# Side-chain recognition between a minibinder and a Rotaria ADP-ribosyltransferase

The target is an NAD(P)(+)--arginine ADP-ribosyltransferase from an unclassified Rotaria.

Target sequence: MVVQAAARGIVEEGKILDNLVEGGKLSGMLLNHKNGAIEEVVQCCAHLHTLESFLYKSLTESMRLVENEDETNKGIWYSKVPTWRPFALLLNLAFTYNASTNKVALYRGANLLEDRIDSFRANVGKERSFHAFTSVSRNRNAAAELANCLFMFDGSYSHFDVSQYSEYPQEEEELLPPGLCCRIDRVLFDATDQNPFDLLY

Starting binder sequence: DKKKEEALEKFKKLLEKYLKKGIITQEQVDELVEQFELFLKAPGFEQHEGFFILQVKDILYEGKITNEQLQDIIDDIKFIIKELNQ

Predicted starting complex, target first:
Amino acid sequence: MVVQAAARGIVEEGKILDNLVEGGKLSGMLLNHKNGAIEEVVQCCAHLHTLESFLYKSLTESMRLVENEDETNKGIWYSKVPTWRPFALLLNLAFTYNASTNKVALYRGANLLEDRIDSFRANVGKERSFHAFTSVSRNRNAAAELANCLFMFDGSYSHFDVSQYSEYPQEEEELLPPGLCCRIDRVLFDATDQNPFDLLY
Amino acid sequence: DKKKEEALEKFKKLLEKYLKKGIITQEQVDELVEQFELFLKAPGFEQHEGFFILQVKDILYEGKITNEQLQDIIDDIKFIIKELNQ
């Protein structure tokens, strides 16, 4: 039931993005596991999330809209709850089987406008929630490539190594769960770094 | 067990906040608390707590919860509880 709802949600979001072929392919990959054990299903969700497709982009962007106080953006997420929620539920359940809480430094590169960086700077010492799944890497250099800002997560968070399910295991990708609550410890500027702003969580 | 008690009290405080604002009813609070108590008894609940809390906050934020939306949250909790207990 949940697997079939997640597969339908992928197709519907693919239709919205005028990408029916990719939506159908991703949905079919998930449905191939509908009669399997739940662990097999949720590992497929992790694999699908690592693919270079609309899925992770649309899911992540949709879930993050709630973090914005703009009523229009929140309305967009609420319209996607019927489509993305079943998949998000399955992907979150995958942490049960594969996540660990050992302390490891994890990195995420981003391209942020200066006013956004200033917002982080103004909120040092304050907590922040990440509504969406956060893709991070154990490899600092890979995360920093083509980014103006580098997030460093240095806590004992639940983290899920998805590299074994990825088409790109060399990226050493991990996922952080949705609803993660972090404190901004520092915002650093380093003119000699490829990322002039480091954000430590 | 102390962590479970703290999690439950934080959840109740969150719901009390929205109850006082008139966004949810006492009946809805009672249903959510009942399901959250069952969730806290499931092995490995810690990995899902953040997701669950955030989903509840998202639905309650603008005070536009319907009975259908509430039931969707409850069904998701029940699904997670079922899978954690296997």

All structures and binding effects described here are computed, and only experiments could confirm them.

## 1. H48→Y and I73→V

Binder H48, in helix 3, hydrogen-bonds to target N92 and T96 and rests against L93, while I73, in helix 4, grazes target R85. If H48→Y and I73→V are introduced, binding is predicted to weaken, so the starting design stays. The variant cannot be placed reliably on the target. Tyrosine may be too long to reproduce the histidine's hydrogen bonds, though the edits are not tested separately.

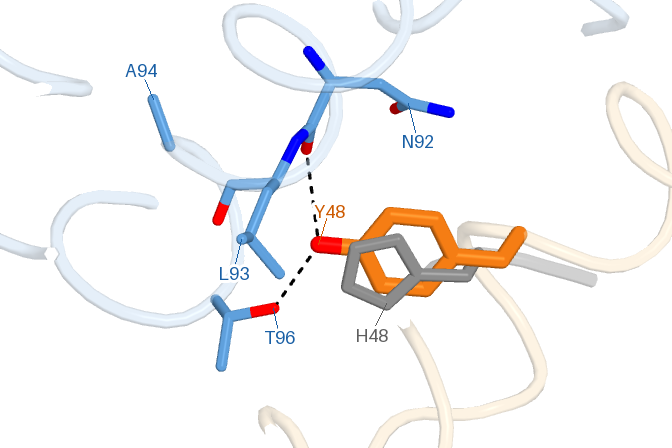
H48→Y near target N92, L93 and T96, with the old side chain gray, the new one orange and target residues blue. These views use one predicted model apiece and draw its polar contacts as dashes; the discussion ignores those that don't recur across predictions.

## 2. I59→V and Y61→H

Binder I59, in helix 3, brushes target Y78 and R85, and the loop residue Y61 lies against target K74. The modeled complex suggests that I59→V with Y61→H tightens binding, and both edits are carried forward. V59 makes no lasting contact, while H61 settles against target Y78. The smaller ring may suit this aromatic neighbor, but either edit could be responsible.

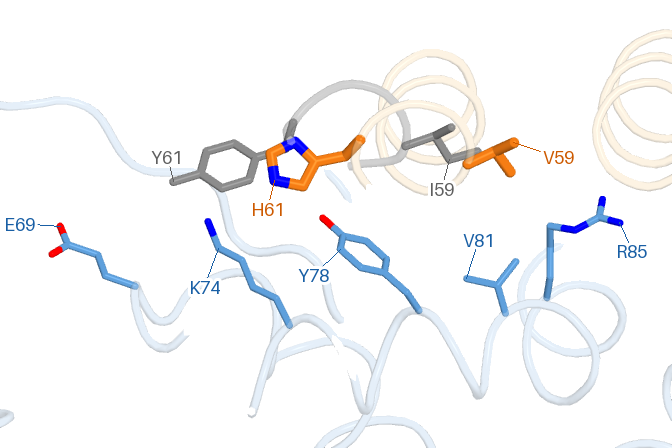
Y61→H and I59→V with target K74, Y78, V81 and R85.

## 3. F51→L and I80→V

Binder F51 sits against target A88, L89, N92 and P178, and I80 leans on target L89. For the variant with F51→L and I80→V, predicted affinity falls relative to the best design so far, and neither edit is kept. L51 reaches the same partners, but V80 only skims L89. Although binder Q47 gains contacts with target N92 and F95, the smaller side chains probably cover this largely nonpolar surface less fully.

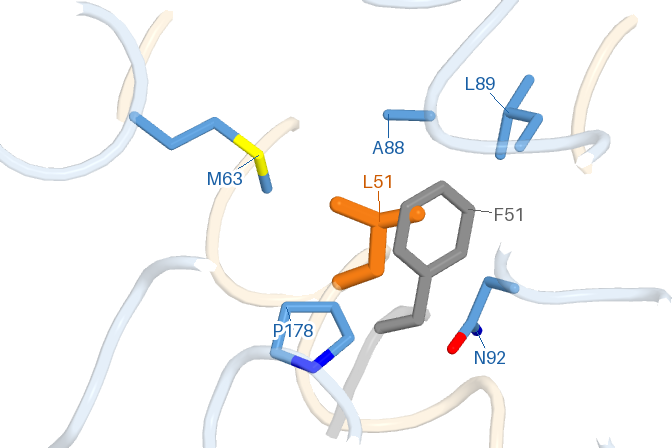
F51→L among target A88, L89, N92 and P178.

## 4. Q47→N and L54→V

In helix 3, binder Q47 lightly touches several target residues, including F95, T96 and S158, and L54 rests on target H131. In terms of predicted binding, Q47→N with L54→V is an improvement, and the pair is retained. N47 hydrogen-bonds to S158, V54 keeps the H131 contact, and binder H48 gains a hydrogen bond to the backbone of target N92. The shorter side chains may let the helix seat more closely.

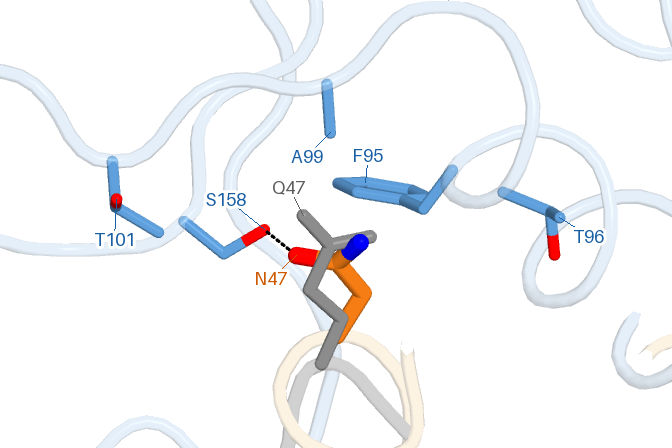
Q47→N near target F95, T96 and S158.

## 5. H48→F and Q69→R

Binder H48 now hydrogen-bonds to target N92 and T96 while touching L93 and F95. Q69, in helix 4, lies against target Y78. Together, H48→F and Q69→R seem to hurt predicted binding badly, and both are dropped. No trustworthy complex emerges. Phenylalanine lacks histidine's hydrogen-bonding nitrogens, which, with design 1, suggests that an aromatic ring alone is insufficient here. The added positive charge may also contribute.

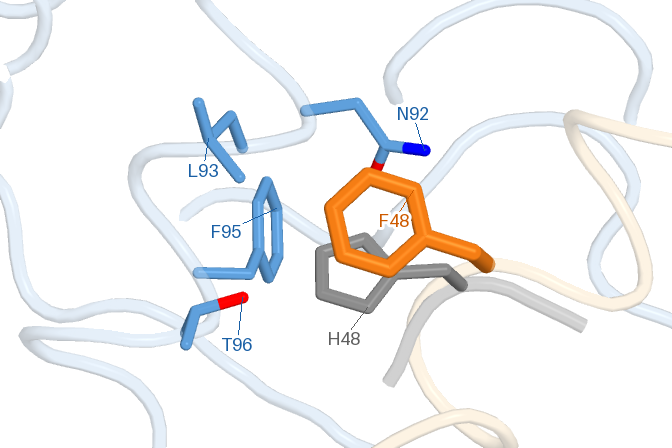
H48→F beside target N92, L93, F95 and T96.

## 6. I73→K and I80→K

Binder I73 has no persistent target contact, whereas I80 meets target L89. The binder bearing I73→K and I80→K is predicted to engage the target far less tightly than the best design so far, which stands. Its position on the target is uncertain. Lysine at 80 would bring a charge against a leucine, and the two lysines might also disturb the binder's own helix packing.

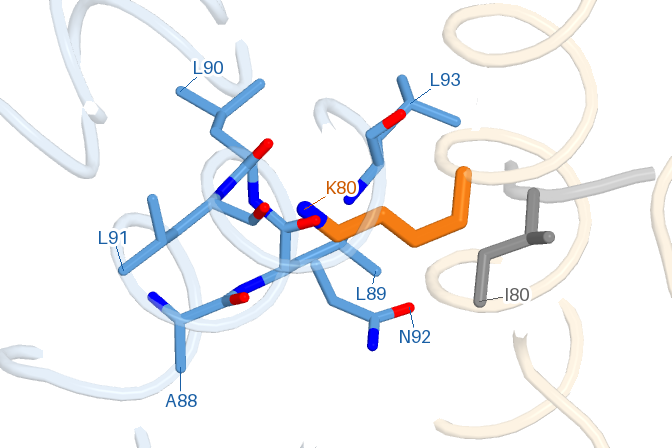
I80→K near target L89, N92 and L93, with the variant laid onto the earlier design's pose.

## 7. Q55→E and E62→Y

Binder Q55, in helix 3, lies along target R85, and the loop residue E62 touches target K74. With Q55→E and E62→Y introduced, binding is expected to stay about the same, and the edits are not adopted. E55 forms a salt bridge with R85 and touches target L89, while Y62 hydrogen-bonds to the backbone of target Y78. The binder also sits differently, so these attractive contacts cannot simply be added to the old interface.

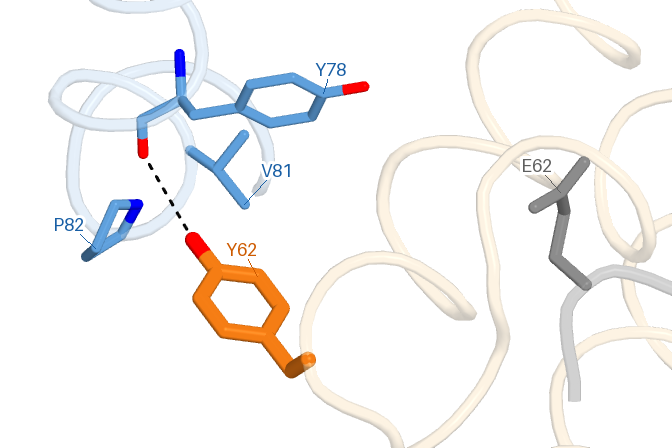
E62→Y near target Y78, V81 and P82, with the old binder laid onto the new pose.

## 8. N47→D and E83→R

Binder N47 hydrogen-bonds to target S158, and E83, in helix 4, rests against target I38 and L93. Modeling suggests that N47→D with E83→R greatly loosens binding, so neither is kept. The variant finds no dependable placement. Aspartate gives up the amide's ability to donate hydrogen bonds, and arginine adds bulk and reverses a charge. Either could upset the fit.

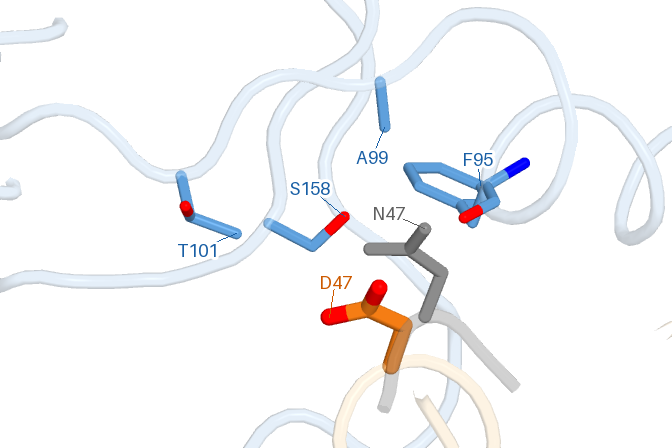
N47→D near target F95, T101 and S158.

## 9. D76→Y and E83→D

Binder D76, in helix 4, forms a salt bridge with target R85 and touches L89, while E83 reaches target I38 and L93. For the variant with D76→Y and E83→D, computed affinity falls sharply, and the best design so far is unchanged. The binding arrangement is unresolved. Tyrosine cannot supply the salt bridge, and aspartate at 83 offers less carbon chain to its nonpolar neighbors, so both are plausible causes.

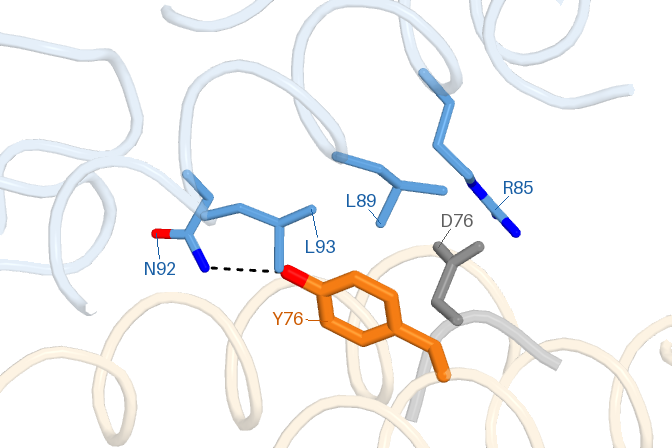
D76→Y near target R85 and L89.

## 10. F51→I and V54→E

Binder F51 covers the target patch of A88, L89, N92 and P178, and one turn along, V54 touches target H131. For predicted binding, F51→I with V54→E is a large step backward, and both edits are discarded. The modeled placement is unreliable. Isoleucine probably cannot match the ring's broad surface, and glutamate may be costly to shield from water beside H131.

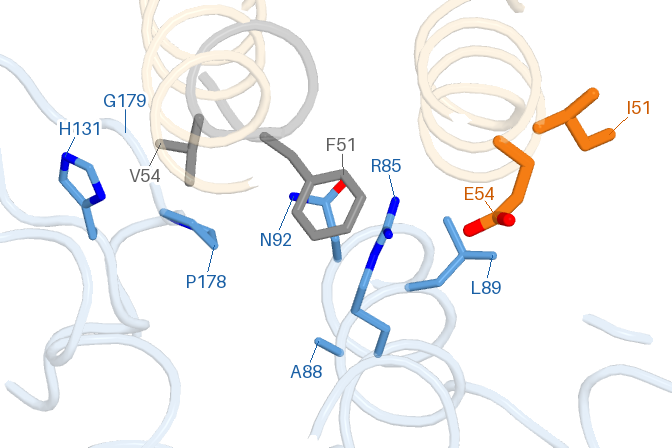
F51→I and V54→E near target L89, H131 and P178, with the variant laid onto the earlier design's pose.

## 11. D72→E and D76→Q

Binder D72 grazes target Y78 and R85, and a turn further along helix 4, D76 pairs with the charge of R85. The combination of D72→E and D76→Q appears very harmful to modeled binding and is set aside. No convincing complex is found. Glutamine removes the charge at 76, and a longer acid at 72 seemingly cannot stand in for it.

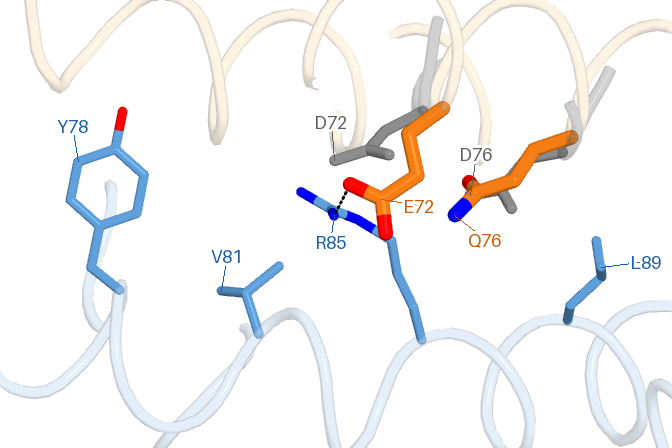
D76→Q and D72→E with target Y78, R85 and L89.

## 12. Q69→S and D76→Q

Binder Q69 lies against target Y78, and D76 holds its salt bridge to target R85. Bearing Q69→S and D76→Q, the binder is expected to engage less tightly than the best design so far, which remains in place. Q76 touches R85 and L89 without the salt bridge, and S69 loses Y78. Binder D58 trades target V66 for a hydrogen bond to H131, and binder F79 leaves target V2. Both designs containing D76→Q lose ground, suggesting that the charge matters.

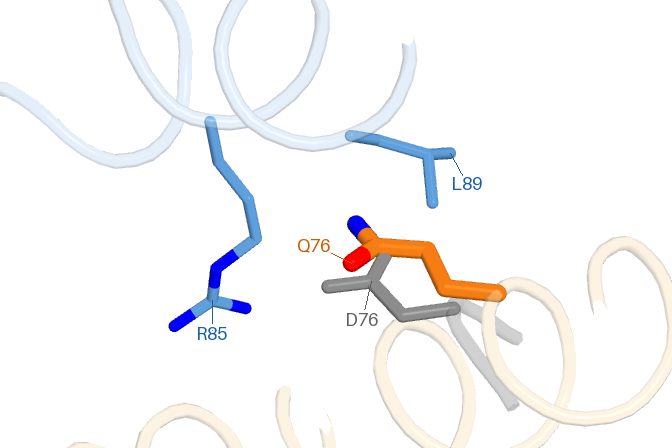
D76→Q beside target R85 and L89.

## 13. Q55→D and Q69→D

Binder Q55 rests on target R85, and Q69 on target Y78. If Q55→D and Q69→D are introduced, binding is predicted to improve greatly, and both are carried forward. D55 forms a salt bridge with R85, while D69 has no stable target partner. Binder D72 gains a backbone hydrogen bond with R85, H61 rests on Y78, and D58 exchanges target V66 for a hydrogen bond to H131.

The new charge pair is an appealing explanation, yet E55 makes one in design 7 without a net gain. Aspartate's shorter reach may suit this pose better, or the accompanying edits may account for the difference.

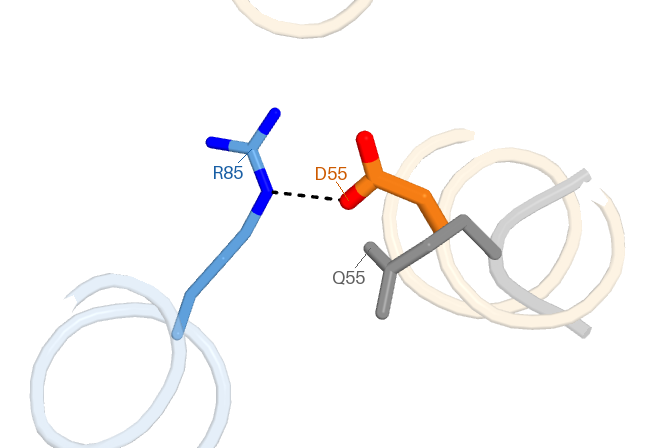
Q55→D beside target R85.

## 14. F51→Q and E83→D

Binder F51 lies over target A88, L89, N92 and P178, and E83 against target I38 and L93. The calculations suggest that F51→Q with E83→D loosens binding severely, so neither is adopted. The variant has no well-defined position on the target. Glutamine would put a polar amide on a mostly hydrophobic patch, but E83→D, shared with design 9, could also be responsible.

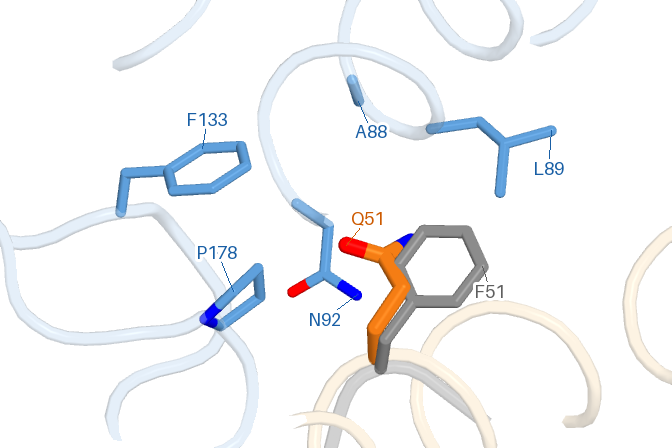
F51→Q among target A88, L89, N92 and P178.

## 15. G50→T and V59→L

In helix 3, binder G50 just reaches target P178 and G179, and V59 now touches target R85. For the variant with G50→T and V59→L, predicted affinity drops steeply, and the edits are rejected. Where it would sit remains unclear. Both edits add bulk, and threonine may crowd a target loop that glycine can approach closely.

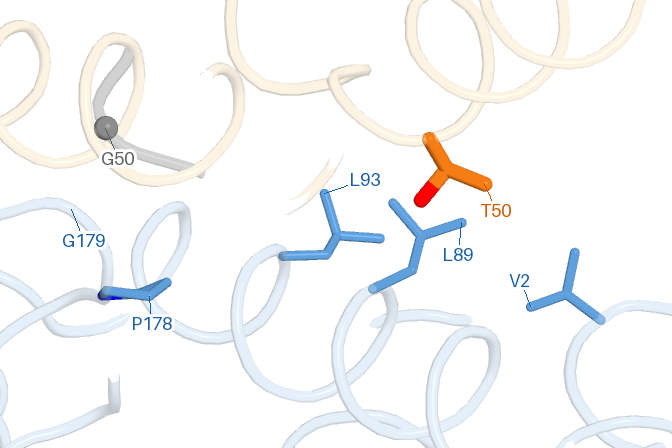
G50→T near target P178 and G179, with the variant laid onto the earlier design's pose.

## 16. V54→L and E83→A

Binder V54 touches target H131 and P178, and E83 spans target I38 and L93. In terms of computed binding, V54→L with E83→A is a major setback, and neither is retained. L54 keeps both partners, but A83 reaches only L93. Binder H48 loses its hydrogen bond to the target N92 backbone, K57 leaves target H131, and D72 loses a salt bridge to target R85. New contacts, including binder N47 with target F95 and binder F79 with target I38, apparently do not compensate.

The H48 bond first appears in design 4, which includes the reverse edit, L54→V. This hints that valine helps seat helix 3, though neither design isolates it.

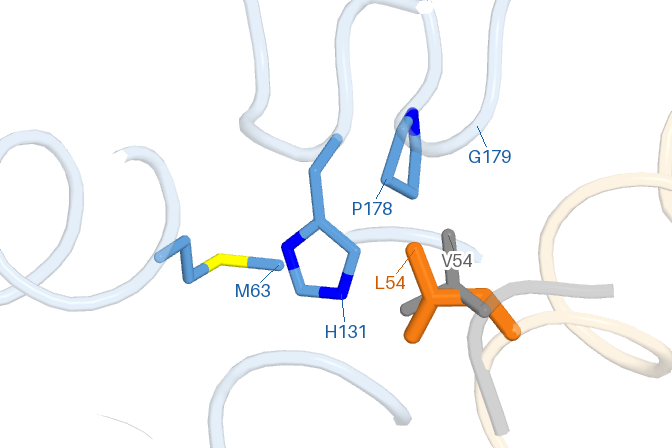
V54→L near target H131, P178 and G179.

## 17. D55→S and D58→L

Binder D55 forms a salt bridge with target R85, while D58 hydrogen-bonds to target W77 and H131 and touches V81. With D55→S and D58→L, the binder is predicted to hold the target much less tightly than the best design so far, and both edits are dropped. S55 has no lasting contact, and L58 meets target V66 instead. Binder V54 loses target P178, and binder E62 replaces H61 against target Y78. Removing both carboxylates probably releases the polar anchors of this end of helix 3.

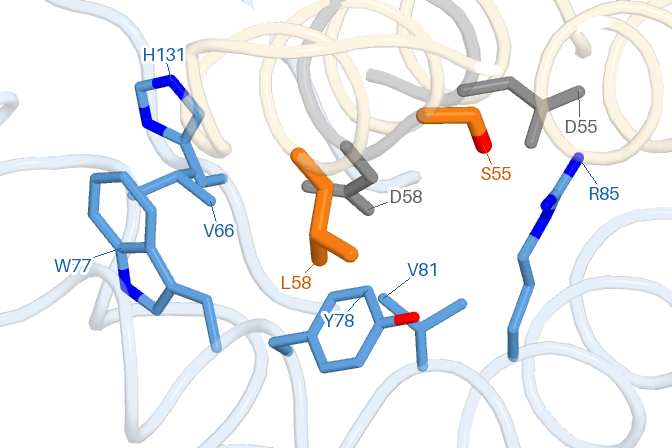
D58→L and D55→S with target V66, W77, R85 and H131.

## What this target wants from a binder

The best design overall is design 13, which carries Q47→N, L54→V, Q55→D, I59→V, Y61→H and Q69→D. It is predicted to bind far better than the starting design, with a confidently modeled interface.

Final binder sequence: DKKKEEALEKFKKLLEKYLKKGIITQEQVDELVEQFELFLKAPGFENHEGFFIVDVKDVLHEGKITNEDLQDIIDDIKFIIKELNQ

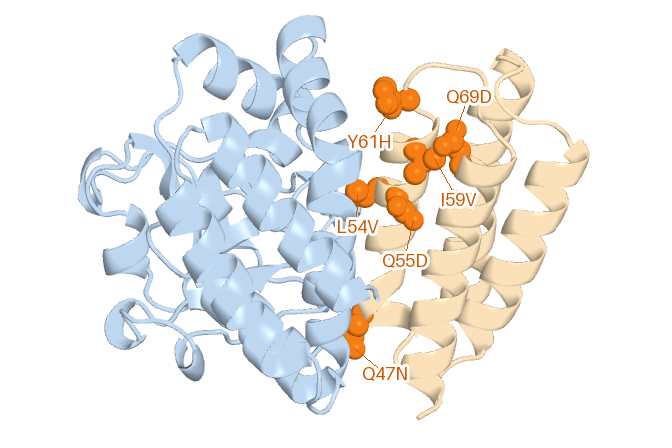
The whole final complex, with the target pale blue, the binder pale orange and side chains that differ from the start as orange spheres.

Because the edits come in pairs, each positional preference is an inference. The predictions favor a hydrophobic center, with binder F51 over target A88, L89 and P178, and binder F79 and I80 against target L89 and L93. Beside it, binder E83 appears to need its length to reach target I38, although the arginine variant suggests that length alone is insufficient.

They also favor short acids around target R85, supplied by binder D55, D72 and D76. Hydrogen bonds secure helix 3 at both ends: binder N47 to target S158, H48 to N92 and T96, and D58 to W77 and H131. Compact residues appear to suit binder positions 50, 54 and 59, with H61 resting on target Y78.

The predictions argue against larger aromatics at binder position 48, smaller or polar replacements at 51, shortening or charging 80, and removing the acids at 55, 58 and 76. They reward a new salt bridge only in some settings, so it is best judged by how the rest of the interface settles around it.